Substitutions in a nanobody against 2-amino-thiazoline-4-carboxylic acid hydrolase

The target was 2-amino-thiazoline-4-carboxylic acid hydrolase from Rhodospirillales.

Target sequence: MSDERLGIMQQRRIEAAVIKPIYEEMKAQLGAAAAQDIIKAAIAKSATDAAQEFAAEVGGKTNMSTFQDIFKHWLKGGALEKEDLKRDERDFHFNVVRCKYAEMYKEMGVGEIGHLLSCHRDATFVEGYDDRIELQRTQTIMGGASHCDFRYHFNSDREKTPAGDG

Starting nanobody, numbered sequentially along its chain: EVQLVESGGGLVQTGDSLRLSCAASGSTSFIFSMAWFRQAPGKQRELVARVDYRRDTNYADFAKVRFTISRDTAKQTVYLQMSSLRPEDTAVYYCAVRQDGQRYWGQGTQVTVSS

Predicted structure:
Amino acid sequence: MSDERLGIMQQRRIEAAVIKPIYEEMKAQLGAAAAQDIIKAAIAKSATDAAQEFAAEVGGKTNMSTFQDIFKHWLKGGALEKEDLKRDERDFHFNVVRCKYAEMYKEMGVGEIGHLLSCHRDATFVEGYDDRIELQRTQTIMGGASHCDFRYHFNSDREKTPAGDG
Amino acid sequence: EVQLVESGGGLVQTGDSLRLSCAASGSTSFIFSMAWFRQAPGKQRELVARVDYRRDTNYADFAKVRFTISRDTAKQTVYLQMSSLRPEDTAVYYCAVRQDGQRYWGQGTQVTVSS
């Protein structure tokens, strides 16, 4: 009952299967740059909507600890192999040394936009979850690097931004 | 890489109004949110107001009544209308944007409110 949510890996596979023919058609009509800009904006909206749903699960009382707890959904089934570097209430630093999402997108023939389908989502998710959390990441496996250098930081010297005026 | 140019700061008297603006240029990437922060001498930088791509707004408690944030997406510009200014509002005001998971800052514009 409480496990109605698809695993993140399976969800990304279903999304990519639908997005691929849409992207190919947009690319043919608009060119790759315009098509990718549209996908980037749509994924950002999807990521922030999902983040707000996760934030609601803790009653909007988010922090770095609650964010670390939900990150396990992305690790499910060994989808990411990570090397932990620092993990406390202010910092969540790790390297991803193997990313099965990247392997999946390449296999499906969507490697050209894989960074938009997942990496960009990582970058924008925290903006919808807790605005005090910031990501510094300078390289990704999807971009050809040996690892992704995730450096999340919780800026506790700022007041929490409300989810929005309603 | 996005570049932020703030303007509109200055010296005003208690009770005056002031409008800050910040133009974002040099990027075609999606900007999730634009915001104003402020920092008074010896104090921590604090949020004043934020507006996201859906035009939803968030205000600090001290700003809810007296300040209004707005966004012109066509110009990639964010504004802060400040009314009924008080000496306590004296600070450097910084424009900020969230893009690609990072936050970018302007150089700041000084607002000074005299008694």

All structures and binding effects here are predictions, and none of the nanobodies was made or assayed.

In trial 1, R98K in CDR3 was predicted to diminish binding. The arginine had formed salt bridges with target E127 and D131, rested against E127 and E134, and hydrogen-bonded to the backbone of D131 and I133. The lysine variant could not be placed reliably. Lysine kept the charge, so the loss probably reflected arginine's longer reach and ability to donate hydrogen bonds in several directions.

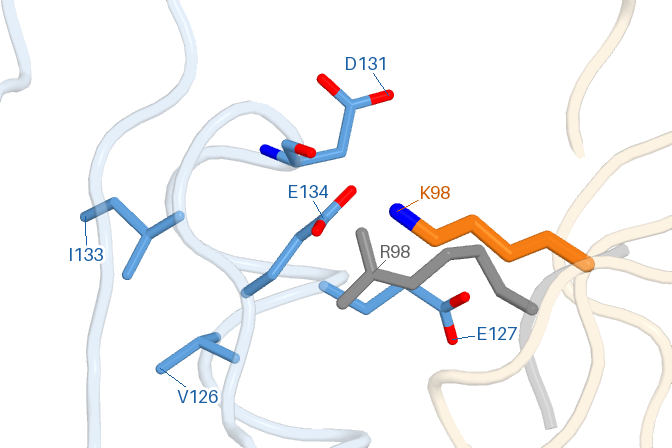
R98K, with the old side chain in gray, the new one in orange, and target residues including E127, D131, I133 and E134 in blue. Each close-up shows one of several predicted models, with close polar atoms joined by dashes; a bond that most other predictions lack is treated as absent in the text.

Trial 2, G101F in CDR3, gave a far poorer predicted binder than the starting design. The glycine had shared a main-chain hydrogen bond with target L135, in a strand. The variant had no dependable binding geometry, perhaps because such a close approach between backbones left no room for a ring.

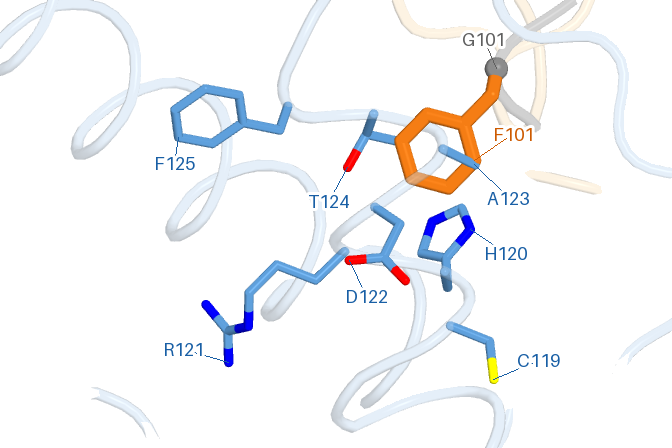
G101F laid onto the earlier design's pose, with target residues C119 through F125.

G101T, in trial 3, was expected to hurt binding. With threonine the nanobody's placement was uncertain, and so was its backbone bond to target L135. Both replacements suggested a cramped site, or a loop shape that favored glycine, with the bulkier residue costing more.

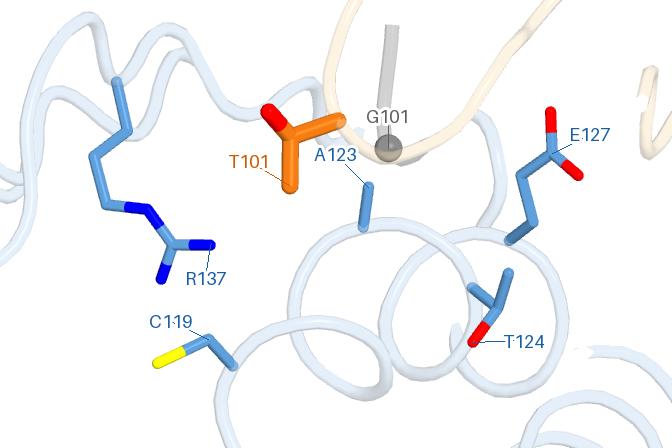
G101T with target C119, A123, T124, E127 and R137.

Trial 4 introduced F30V in CDR1, and the variant was predicted to bind more weakly. The phenylalanine had lain over target A41 and A44, whose small side chains offered a nonpolar patch on a helix. Valine gave no trustworthy pose and was likely too short to cover that patch. The starting sequence remained the best design so far.

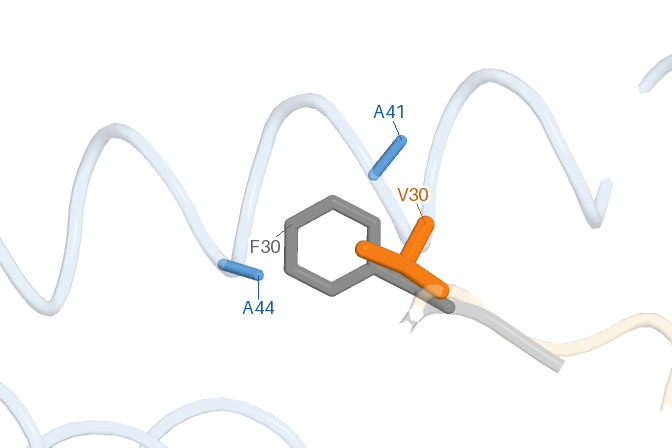
F30V superimposed on the earlier design's pose, with target A41 and A44.

In trial 5, S33Y in CDR1 was predicted to boost binding, and it was carried forward. The serine had made no lasting contact, and the tyrosine only grazed target D131, but the nanobody shifted. Binder F30 now reached target K45, binder F32 met target G128, and binder Y53 moved its packing from target K45 to T48. The hydrogen bond from binder S29 to target K40 was lost, as was the salt bridge from binder R98 to target D131. The benefit may have come more from this reseating of the aromatic residues than from the tyrosine's own contact.

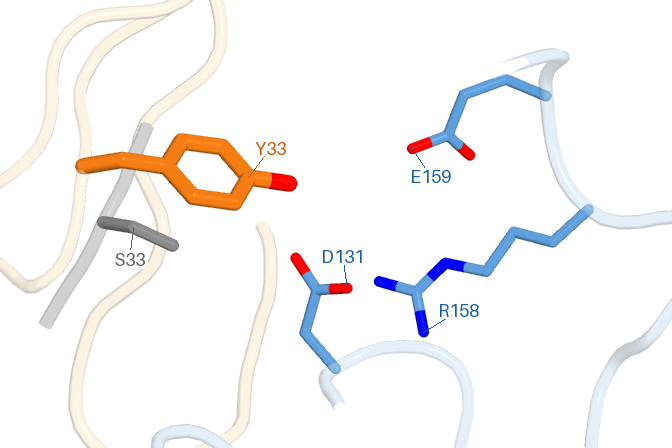
S33Y with target D131, R158 and E159.

Trial 6, R98Y in CDR3, produced a poorer predicted binder than the S33Y design. There the arginine had lain against target E127, formed a salt bridge with it and hydrogen-bonded to the D131 backbone, while sitting near the like charge of target R158. Tyrosine left the binding mode unresolved. Any relief from repulsion was apparently outweighed by the loss of arginine's polar contacts.

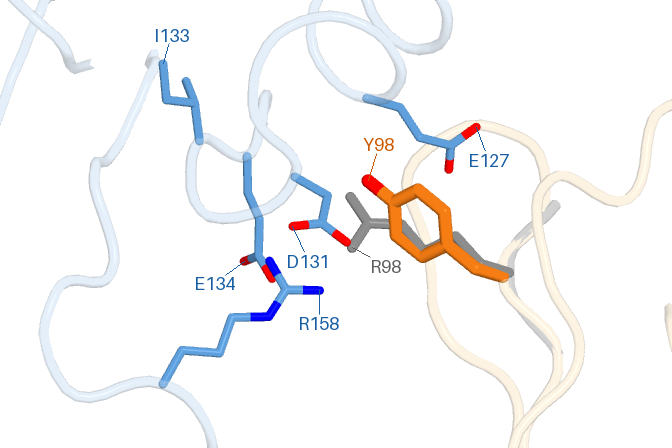
R98Y laid onto the earlier design's pose, with target E127, D131, I133, E134 and R158.

D100S in CDR3, trial 7, was expected to hurt binding severely. The aspartate had paired with the charge of target K40 and had touched and hydrogen-bonded to target H120. No reliable complex emerged with serine, whose short, neutral side chain could not form a salt bridge. This pointed to a need for the carboxylate.

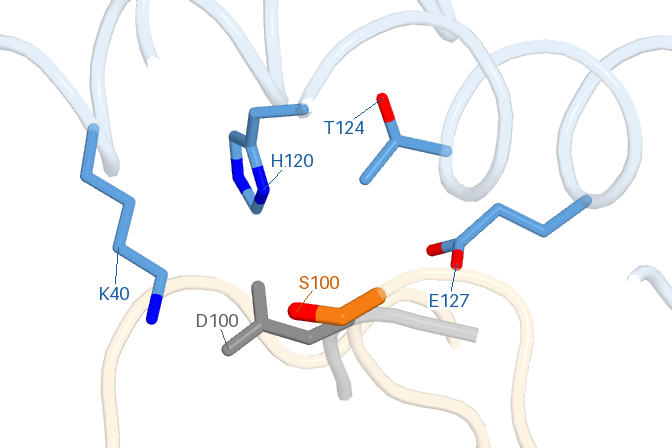
D100S with target K40, H120, T124 and E127.

With R50I in CDR2, the nanobody of trial 8 was predicted to bind much more weakly. In the best design so far, R50 formed a salt bridge with target D131. Isoleucine could offer that carboxylate neither charge nor hydrogen bonds, which may explain why the variant had no well-defined position on the target.

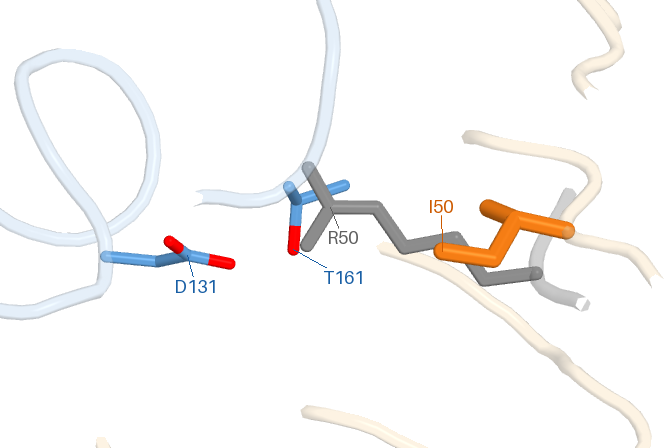
R50I with target D131 and T161.

Trial 9, R54G in CDR2, was predicted to diminish binding sharply. The arginine had formed a salt bridge with D49 on a target helix, and the glycine variant could not be positioned with confidence. Losing the charge pair was the simplest explanation, although glycine may also have loosened the loop.

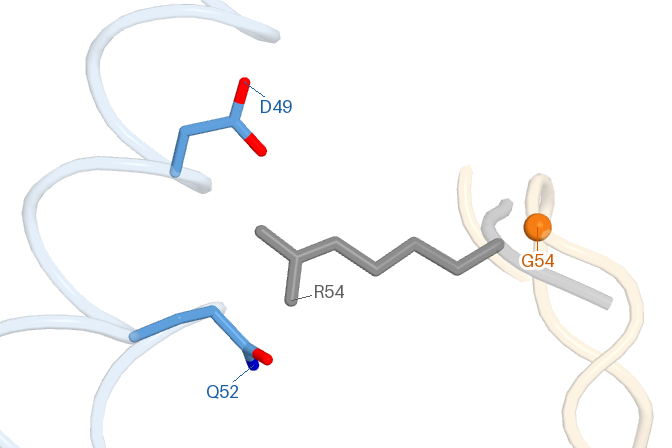
R54G overlaid on the earlier design's pose, with target D49 and Q52.

In trial 10, R50Y in CDR2 made a far poorer predicted binder. The substitution removed the salt bridge to target D131 and left the pose uncertain. Tyrosine is large and can donate a hydrogen bond, yet it fared badly, as isoleucine had, suggesting that the positive charge mattered here.

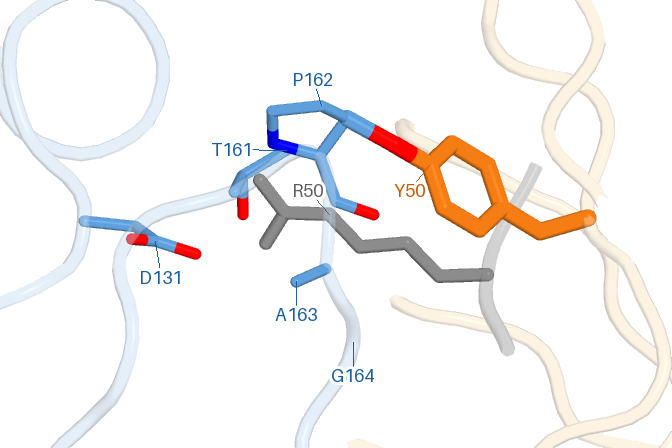
R50Y with target D131 and T161 through G164.

Y53M in CDR2 was expected to hurt binding in trial 11. The tyrosine had leaned on target T48 and hydrogen-bonded to D49. Methionine yielded no convincing arrangement of the two proteins. Its flexible, largely nonpolar chain was probably a poor stand-in for a rigid ring bearing a hydroxyl.

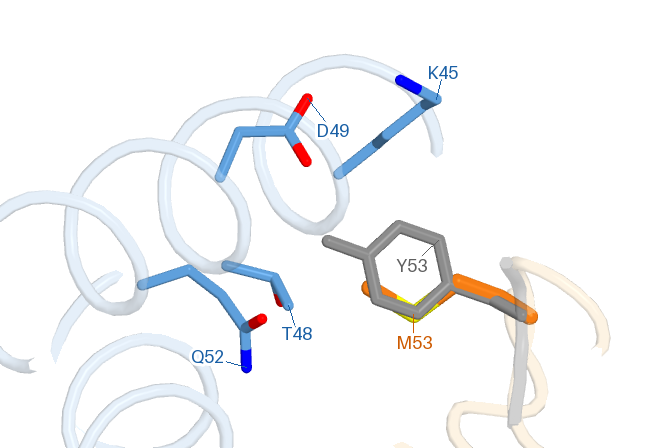
Y53M laid onto the earlier design's pose, with target K45, T48, D49 and Q52.

Trial 12 introduced D56N in CDR2, and the variant was predicted to bind more tightly. Neither residue touched the target consistently, so the contacts did not explain the gain. Removing a negative charge may have suited a site containing the target's acidic D49, E127 and D131. S33Y+D56N became the best design so far.

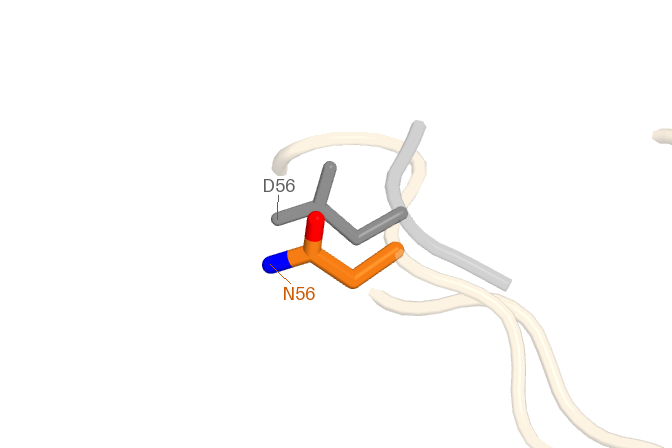
D56N, with no target residue near enough to be drawn.

In trial 13, R103E in CDR3 left predicted binding about the same. The arginine had no persistent partner in the best design so far, whereas glutamate formed a salt bridge with target R158. Binder Y33 also gained a hydrogen bond to target R158, and binder R50 came against target T161. These additions brought no clear benefit, possibly because the polar contacts only repaid the cost of displacing water. The substitution was not kept.

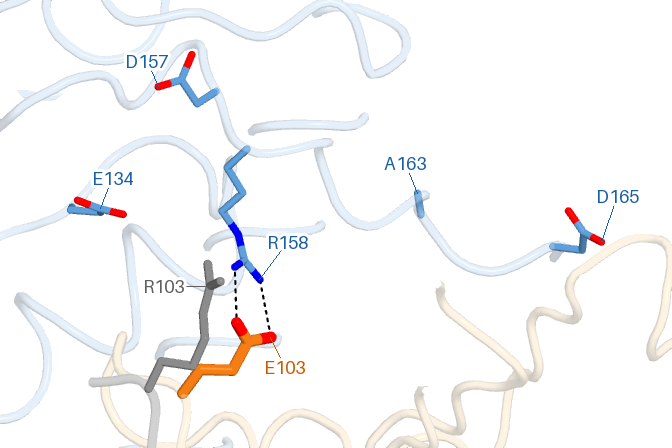
R103E with target residues including E134, D157 and R158.

A35K in CDR1, trial 14, was expected to help binding. Alanine had made no regular contact, but lysine reached target D131 and formed a salt bridge. The pose moved, bringing binder Y33 against target E127 and giving binder R98 a hydrogen bond to the backbone of target I133. In exchange, R98 lost its salt bridge with target E127, and binder Y53 stopped resting on target T48. Added positive charge beside D131 plausibly drove the gain, though the shift may have contributed. S33Y+A35K+D56N became the best design so far.

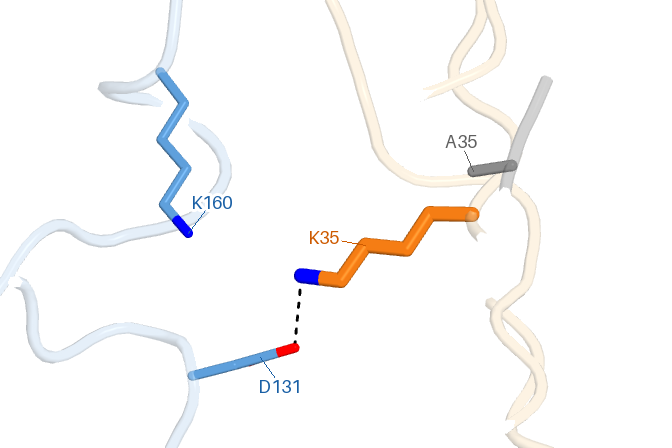
A35K with target D131 and K160.

Trial 15, Y33I in CDR1, was predicted to diminish binding. Tyrosine had lain against both target E127 and D131, whereas isoleucine kept only the D131 contact, and the nanobody moved. The long, flat ring with its polar tip seemed better suited to spanning these acidic residues than a short, branched hydrocarbon. Y33 was retained.

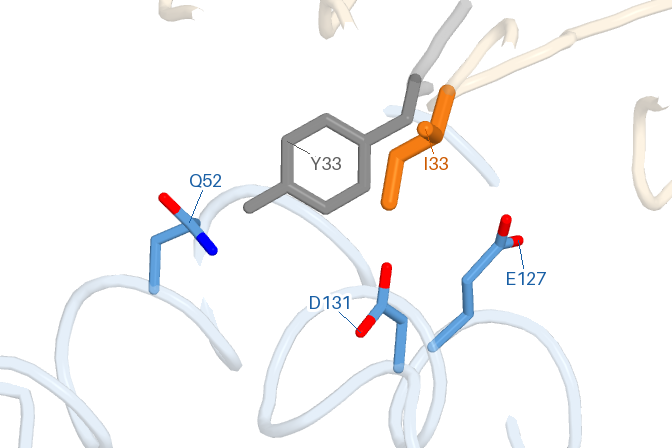
Y33I with target Q52, E127 and D131.

With D100E in CDR3, the variant of trial 16 was predicted to bind about as well as the best design so far. Glutamate preserved the salt bridge with target K40 and added contact with H120. Set beside D100S, this suggested that the negative charge mattered more than the exact side-chain length. D100 stayed in place.

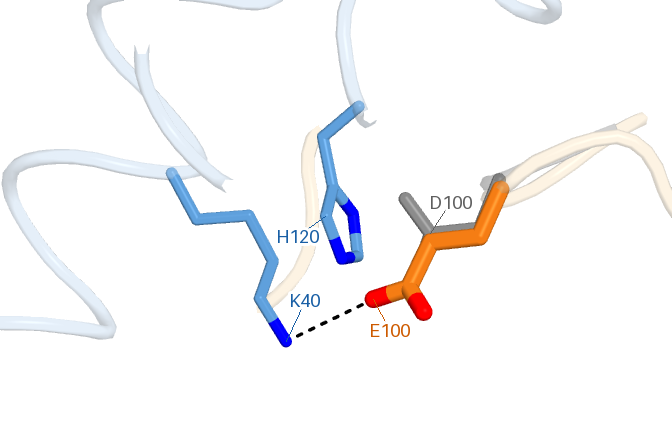
D100E with target K40 and H120.

In trial 17, R55G in CDR2 made little difference to predicted binding and was not carried forward. Neither residue held a contact with the target, and a new main-chain hydrogen bond between binder T57 and target G166 brought no evident advantage. The contrast with R54G suggested that an arginine's value in this loop depended on having a partner.

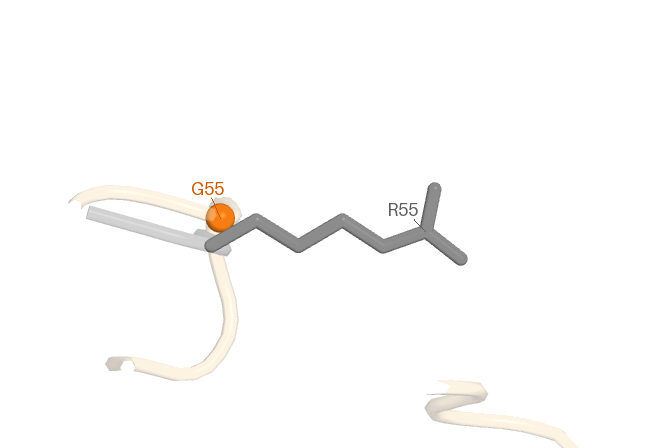
R55G, with no target residue close enough to be shown.

The best design overall was S33Y+A35K+D56N. It was a far better predicted binder than the starting nanobody, and its interface was modelled with moderate confidence.

Final sequence: EVQLVESGGGLVQTGDSLRLSCAASGSTSFIFYMKWFRQAPGKQRELVARVDYRRNTNYADFAKVRFTISRDTAKQTVYLQMSSLRPEDTAVYYCAVRQDGQRYWGQGTQVTVSS

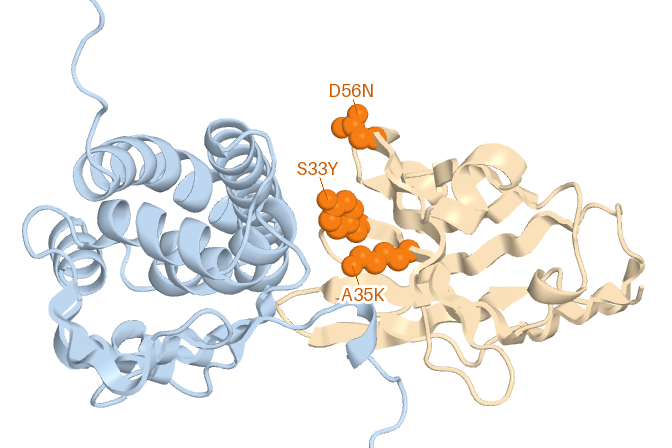
The whole final complex, with the target in pale blue, the binder in pale orange and the side chains of S33Y+A35K+D56N as orange spheres.

The predictions favored a binder that laid aromatic side chains over the target's helices. In the final model, binder F30 covered target A41, A44, K45 and T48, while binder F32, which was never varied, met target T48, Q52, E127 and G128. Binder Y33 spanned target E127 and D131, and binder Y53 rested on target K45 and hydrogen-bonded to D49. The nonaromatic residues tried at positions 30, 33 and 53 all gave poorer predicted binders.

They also favored well-placed charges: binder K35 and R50 for target D131, binder R54 for target D49, and either aspartate or glutamate at position 100 for target K40. Position 98 did best with arginine, which lay against target E127 and bonded to the backbone of D131 and I133, and even lysine did not replace it. Asparagine was preferred to aspartate at position 56 without a direct contact, while positions 55 and 103 tolerated the substitutions tried, although binder R103 paired with target E134 in the final model.

The changes to avoid, on these predictions, were removing the charge at positions 50, 54 or 100, replacing R98, giving up the aromatic rings, and putting a bulky or branched side chain in place of G101. Extra contacts alone did not guarantee tighter predicted binding.